Reading a nanobody interface on phosphoribosylglycinamide formyltransferase

The surface in front of us is a patch of helix, strand edge and neighbouring loops on phosphoribosylglycinamide formyltransferase from Bacteroidota, and a 124-residue nanobody covers it. Every structure and binding outcome here is a computed prediction; nothing is measured in an assay.

The target sequence: MKNIVLFASGGGSNAEQIMSYFSQKNTAKVVLVLTNNANAGVLDKAKAHNVPIFVFTKEELNNGFVLRHLQAFNPHLIVLAGFLLKFPADIIEAYPHSVINIHPALLPKYGGKGMYGLHVHRAVLENKEKESGITIHYVDDNYDEGNIIFQQAVAVEECITPEEVALKVLALEHEHFPAVIEQLILNN

The starting nanobody: EVQLVESGGGLVQPGGSLRLSCAASGFTSFSAAFIGWVRRAPGKGEELVARIMIGLGYTSYADSVKGRFTISADISKNTAYLQMNSLRVEDTAVYYCAKAKGLSWYSVEDYDYWGQGTLVTVSS

Backbone model:
Amino acid sequence: MKNIVLFASGGGSNAEQIMSYFSQKNTAKVVLVLTNNANAGVLDKAKAHNVPIFVFTKEELNNGFVLRHLQAFNPHLIVLAGFLLKFPADIIEAYPHSVINIHPALLPKYGGKGMYGLHVHRAVLENKEKESGITIHYVDDNYDEGNIIFQQAVAVEECITPEEVALKVLALEHEHFPAVIEQLILNN
Amino acid sequence: EVQLVESGGGLVQPGGSLRLSCAASGFTSFSAAFIGWVRRAPGKGEELVARIMIGLGYTSYADSVKGRFTISADISKNTAYLQMNSLRVEDTAVYYCAKAKGLSWYSVEDYDYWGQGTLVTVSS
Repeated sequence: MKNIVLFASGGGSNAEQIMSYFSQKNTAKVVLVLTNNANAGVLDKAKAHNVPIFVFTKEELNNGFVLRHLQAFNPHLIVLAGFLLKFPADIIEAYPHSVINIHPALLPKYGGKGMYGLHVHRAVLENKEKESGITIHYVDDNYDEGNIIFQQAVAVEECITPEEVALKVLALEHEHFPAVIEQLILNN
Repeated sequence: EVQLVESGGGLVQPGGSLRLSCAASGFTSFSAAFIGWVRRAPGKGEELVARIMIGLGYTSYADSVKGRFTISADISKNTAYLQMNSLRVEDTAVYYCAKAKGLSWYSVEDYDYWGQGTLVTVSS
């Protein structure tokens, strides 16, 4: 049984899918949900799944306090899902190749600082892309620049609004992210 | 103990095709394995040319071989394959089948178990 830890800043729809997916599994369990936002919707979802929560400040993220808290939970995999702060180097160094993120675009396109949420999908539409998709990748010291684990595309030619693109991409996230996490855990 | 045995190398003319096989044994679960093909050309370092996450059928390729090489696996035979089409002289190398251990699988250093290699020579 491997321990999964989730970081999220908002509503946590990916975090919810991951908690639900592993609630019926003997391969791994979600043991902690962390957020920088005391009002994040993910907190209610974690409570509904009986998963412990930890709310931290930006200072606590960057001064080693969050790292020390994480170590008590023995995480095998640290998953960023809608986490909006830069992930601190001390945690990345302590958990090599064990911090992953999902980004709602086909990286390297539409990555980097400021490219989150509807900003990504609006840019996809404005550039008249035929496809969008998801990228699951390892986290390094730079936003969205880690090595790619998995990508999946979806056609967006018929989308008129950023919200339509977001819905198609979110469906891919929910379908694939928990399965990819499980495959990473099962690889021995 | 994990073992990987490559076969199917040989001499082929430019534009030709070869299919390499990688017979695997000693895996706890072959269906959960991350397998890569790495090549070493004379005077060059190692290049991860293709990789597969067998459980999901997800594949990825180096730019140098995209559209020409296809990695696949047959779980019932515990065997991975590299179909190499439209071969070029620069594809000449020893080709190794390798297995990644743990969470990382994107670079040559992530691969812990290696076959002994099979030589592919592309020349007229």

Numbering runs sequentially along each chain, without an antibody scheme. Each step makes a substitution in the baseline, the best binder so far.

We begin in the binder's CDR2, where Y58 lies against target I149, F150 and Q151 and hydrogen-bonds to the Q151 backbone. Is the Y58L variant predicted to bind more strongly than the baseline? No, far more weakly. The binder cannot be placed reliably, perhaps because leucine offers neither a flat ring nor a hydroxyl to this strand.

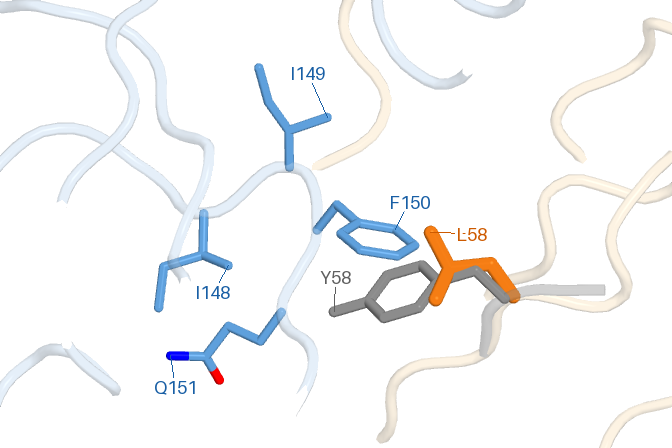
Y58L is laid onto the earlier pose, with the old side chain gray, the new one orange and target I148 to Q151 blue. Here and below, any dashes link polar atoms that lie close in one sampled model; only those that persist from model to model count as bonds in the text.

In CDR3, A100 hydrogen-bonds through its backbone to target N187. What happens to predicted binding with A100V? It is roughly unchanged, so alanine stays. Valine only grazes N187, and binder L103 and Y106 lose touch with target L77 and H97, respectively. A new bond from the binder's F34 backbone to N187 may compensate.

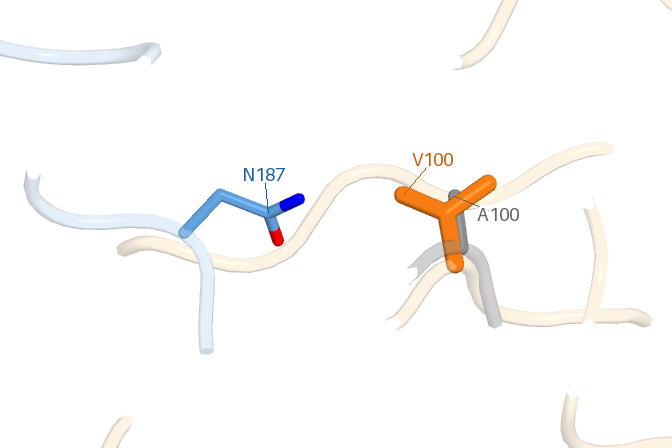
A100V is shown beside target N187.

Return to Y58, resting on the target's I149 to Q151 strand. True or false: Y58N would favor binding? False; it is predicted to disfavor binding heavily, and no convincing complex emerges. Asparagine can hydrogen-bond, but is probably too short to stand in for tyrosine.

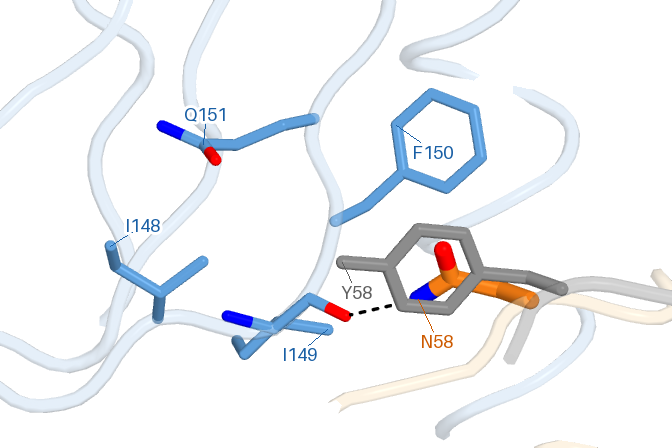
Y58N is shown with target I148 to Q151.

L56, also in CDR2, nestles against A179, V180 and Q183 on a target helix. Does L56W make the binder stick better? No, predicted binding is far worse. The docking becomes uncertain, and a plausible reading is that tryptophan is too bulky for the space leucine fills.

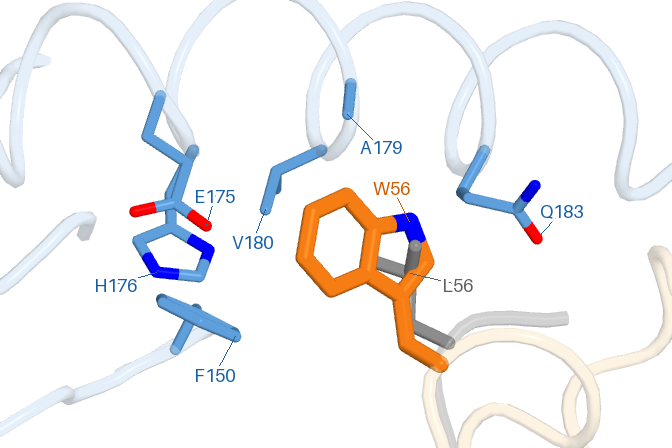
L56W is shown near target F150, A179, V180 and Q183.

The backbone of CDR3's G102 hydrogen-bonds to target N187. What is the impact of G102L? Predicted binding strength falls sharply, leaving no dependable structure to inspect. Glycine may allow a bend or close approach that a side chain hinders.

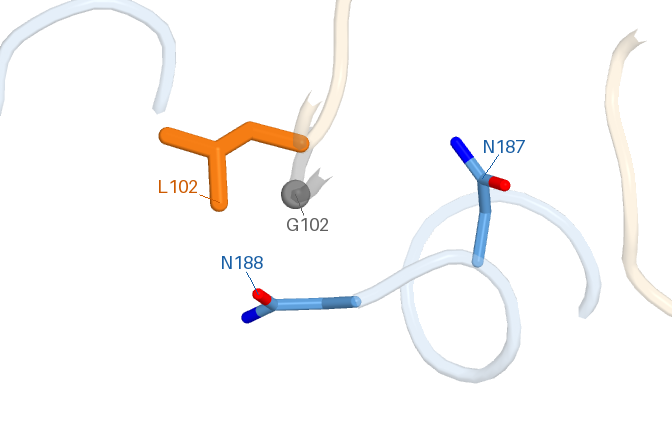
G102L is shown with target N187 and N188.

S104, in the same loop, touches and hydrogen-bonds to target H97. If we introduce S104R, should we expect improvement? Yes, better binding is expected, and this becomes the baseline. Arginine lies along target H97 and Y138, its backbone bonding to Y138. Binder W105 gains a bond to the target's I149 backbone, while binder Y106 trades H97 and Y138 for I148. The longer side chain and the rearranged loop may both contribute.

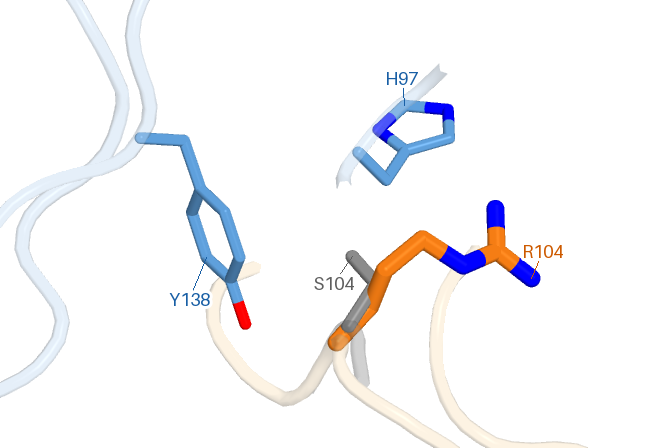
S104R is shown with target H97 and Y138.

Over in CDR1, F34 sits against target Q183, L184 and N187. Is the F34Y variant a stronger binder? No, it is predicted to be far weaker, with no settled placement. The only addition is a hydroxyl, which may find neither room nor a partner here.

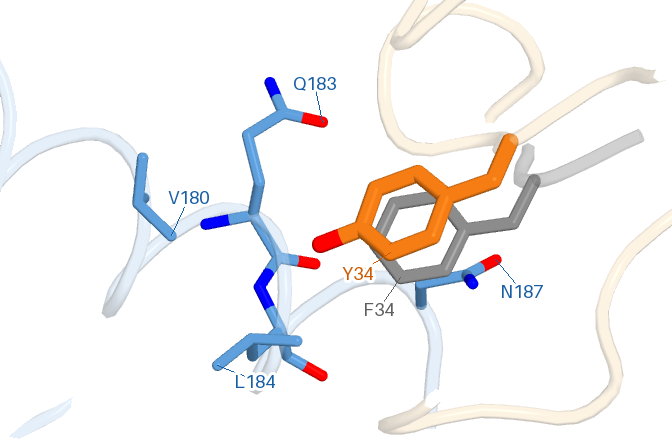
F34Y is shown among target V180, Q183, L184 and N187.

The binder's R104 leans on target H97 and Y138. What happens if we go with R104F? Modelled binding gets much weaker. Phenylalanine still touches both rings, but the backbone bond to Y138 goes, as do the contacts binder W105 and Y106 gained with arginine. Covering the rings is apparently not enough.

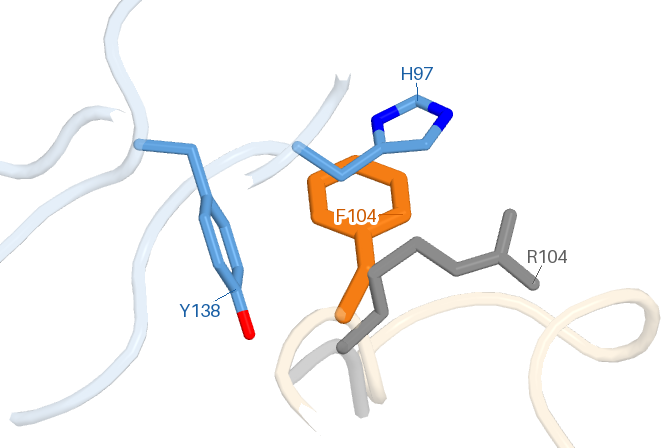
R104F is shown beside target H97 and Y138.

M53 in CDR2 now only brushes target I149 and Q183. True or false: M53R would favor binding? False; the prediction is far worse, and the complex is poorly defined. Such light contacts do not explain the loss, though a charge may be costly beside this largely nonpolar patch.

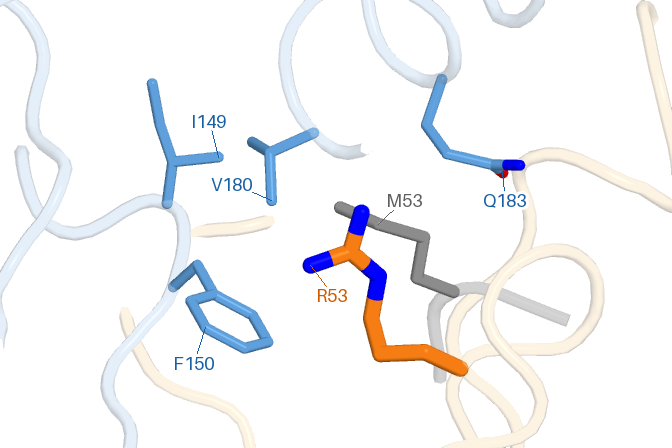
M53R is shown near target I149, F150, V180 and Q183.

CDR3's L103 contacts target L77, S98 and L184, and its backbone bonds to Y138. Does L103R make the binder hold more tightly? No, predicted binding stays about where it was, and leucine remains. Arginine keeps the Y138 bond and adds hydrogen bonds to target H76, S98 and the H97 backbone, but leaves L77 and L184. Neighbouring binder R104 also changes partners. Polar gains seem to balance nonpolar losses.

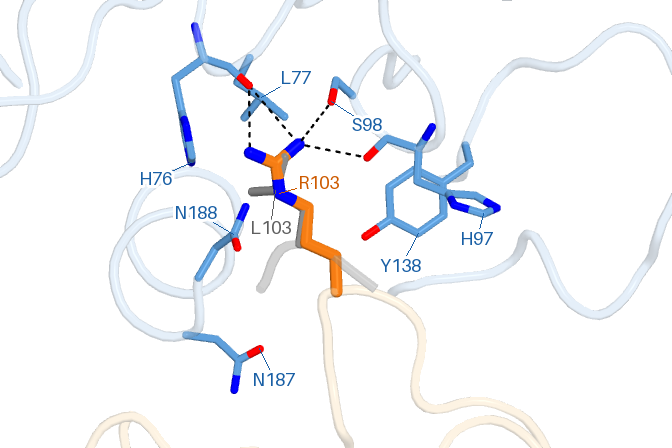
L103R is shown with target H76, L77, H97, S98 and Y138.

Consider R104 again, stretched along target H97 and Y138. How does R104I affect binding strength? It decreases greatly in the prediction, with no trustworthy arrangement of the pair. A short, branched, uncharged side chain probably cannot reproduce arginine's reach or chemistry.

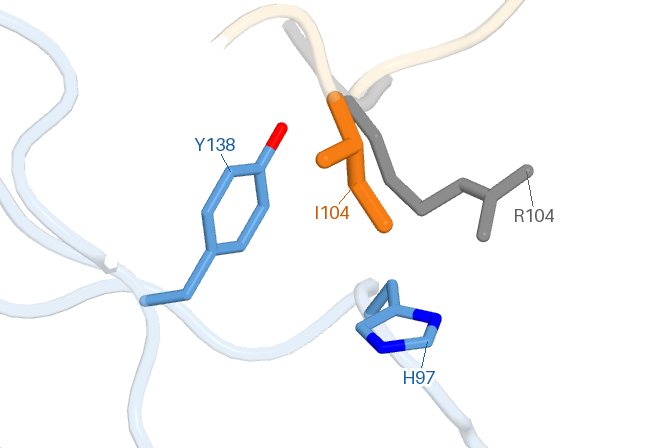
R104I is shown with target H97 and Y138.

In this baseline, binder Y58 touches target F150 and bonds to the Q151 backbone. Should we expect Y58T to improve the binder? No, expect a steep decline, without a credible bound structure. Threonine has a hydroxyl but holds it close to the backbone. Together with leucine and asparagine, it suggests that this site needs tyrosine's ring, its far-reaching hydroxyl, or both.

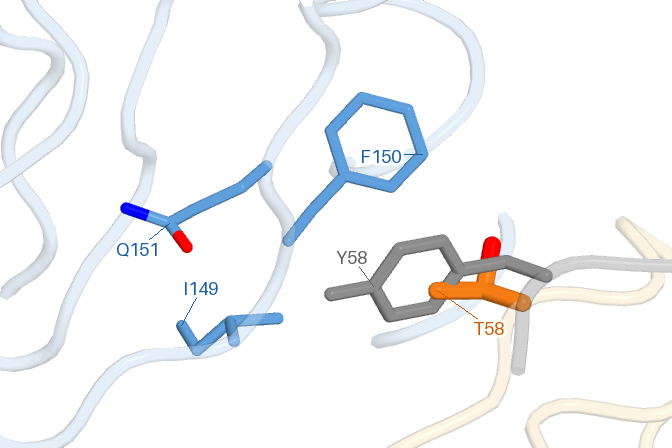
Y58T is shown beside target I149, F150 and Q151.

A32 in CDR1 rests against target L186. Is the A32N variant a stronger binder than the baseline? Yes, it is predicted to be far stronger, and we carry it forward. Asparagine keeps the L186 contact and hydrogen-bonds to target Q183, while the binder's A100 backbone regains its bond to N187. The extra polar anchor likely steadies the binder on the helix.

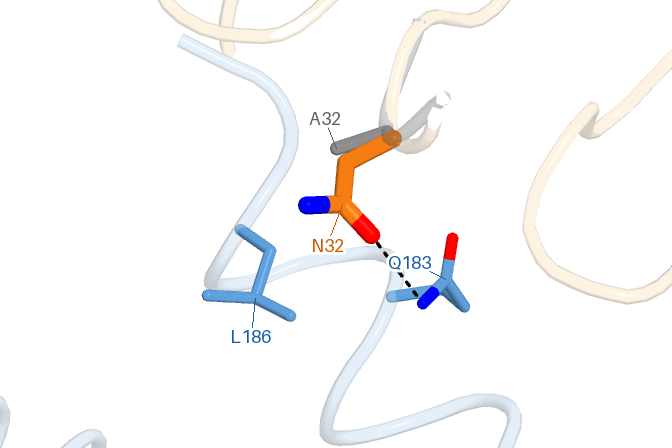
A32N is shown with target Q183 and L186.

With N32 in place, binder R104 touches just H97 on the target. What happens to binding with R104Q? It is computed to get much weaker. Glutamine keeps that contact and even adds a hydrogen bond to H97, so the contacts do not explain the drop. The lost positive charge may matter.

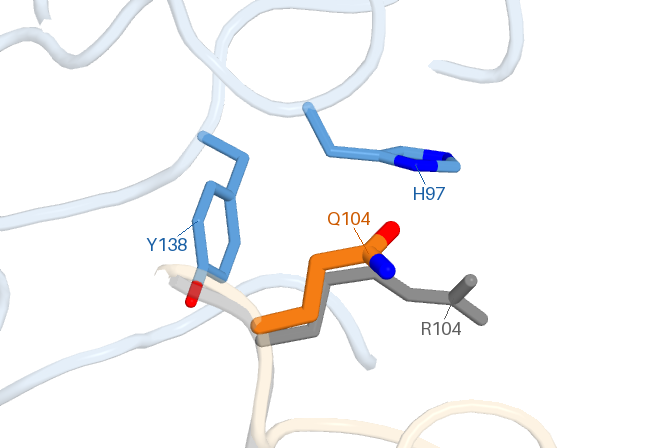
R104Q is shown near target H97 and Y138.

Take the same arginine, against target H97. True or false: R104Y would favor binding? False; it would strongly disfavor predicted binding. Tyrosine meets target H97, Y138 and N147 and hydrogen-bonds to N147, yet binder A100 and G102 each lose a bond to N187, and W105 loses its bond to I149. The local fit seems to come at the loop's expense.

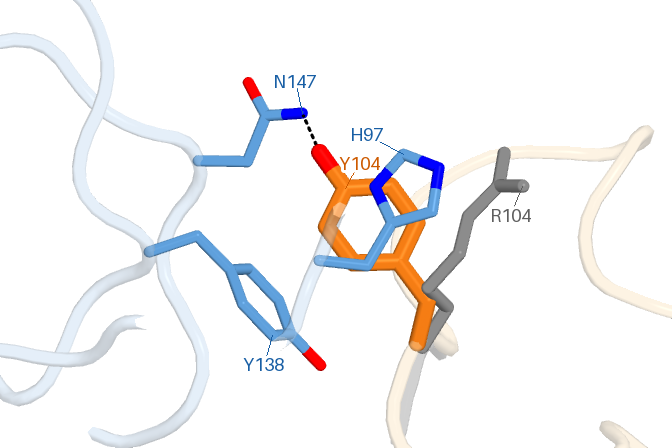
R104Y is shown with target H97, Y138 and N147.

Binder G102 holds target N187 through backbone hydrogen bonds. In your view, does G102E make the binder stick better? No, it makes predicted binding worse. Glutamate forms a salt bridge with target K2 and a hydrogen bond to H76, but bonds around N187 reshuffle, and binder K99 and L103 lose contacts with target N188 and L77, respectively. As with leucine, a side chain here probably disturbs the loop.

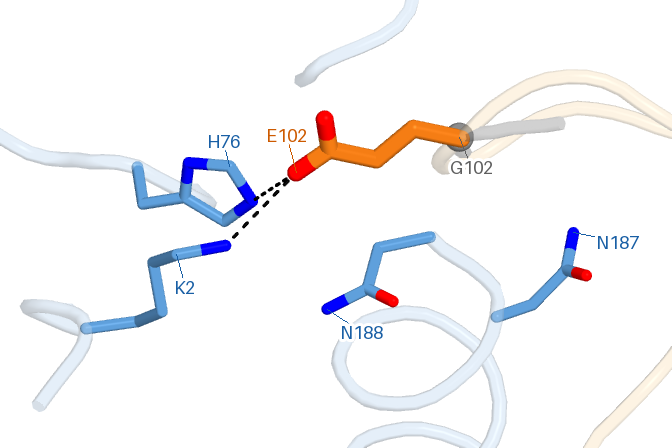
G102E is shown among target K2, H76, N187 and N188.

Y106 in CDR3 now lies against target N147. If we introduce Y106S, should we expect improvement? Yes, stronger binding is expected, and serine is kept. It touches target G146 and hydrogen-bonds to the I148 backbone, suggesting that a small polar residue lets the loop settle against the target's main chain.

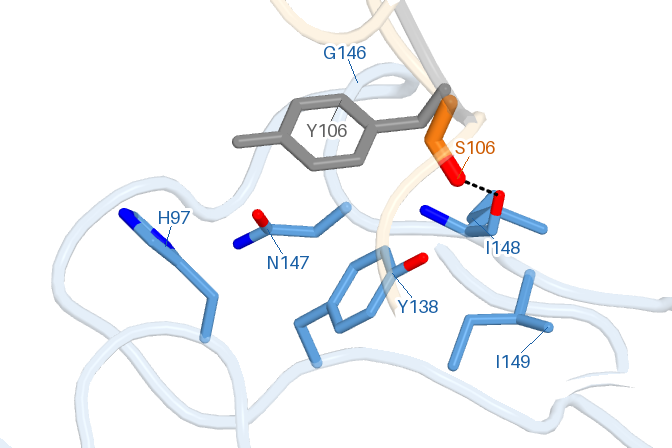
Y106S is shown with target H97, Y138 and G146 to I149.

The best design of the series combines S104R, A32N and Y106S. It is predicted to bind far better than the start, with a confidently modelled interface.

Its sequence: EVQLVESGGGLVQPGGSLRLSCAASGFTSFSNAFIGWVRRAPGKGEELVARIMIGLGYTSYADSVKGRFTISADISKNTAYLQMNSLRVEDTAVYYCAKAKGLRWSSVEDYDYWGQGTLVTVSS

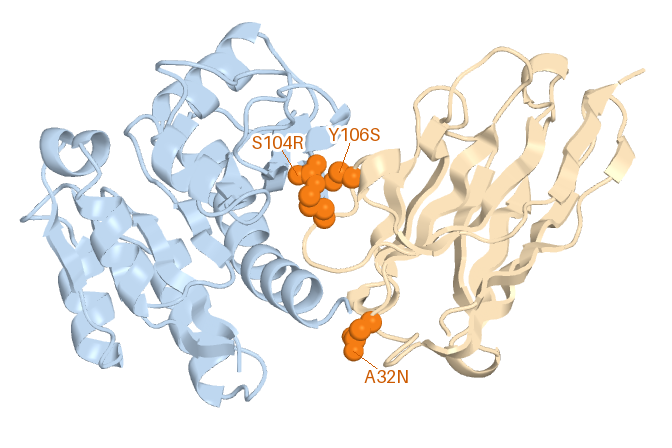
The whole final complex shows the target in pale blue and the binder in pale orange, with side chains that differ from the start as orange spheres.

So what does this target want from a binder? Along the target's A179 to L186 helix, the predictions favor nonpolar F34 and L56, with N32 supplying a hydrogen bond. At the strand edge, they favor Y58 bonding to the target's Q151 backbone, alongside R51 bonding to that of I148. In CDR3, they favor glycine at 102 beside target N187, a small polar serine at 106, and arginine at 104, which in the final model lies against target H97 and Y138 and forms a salt bridge with D140.

Valine at binder position 100 and arginine at 103 are tolerated without predicted gain. The predictions argue against extra bulk at 56, a hydroxyl on the ring at 34, arginine at 53, smaller residues at 58, side chains at 102 and uncharged replacements at 104, even where a new side chain makes attractive contacts of its own.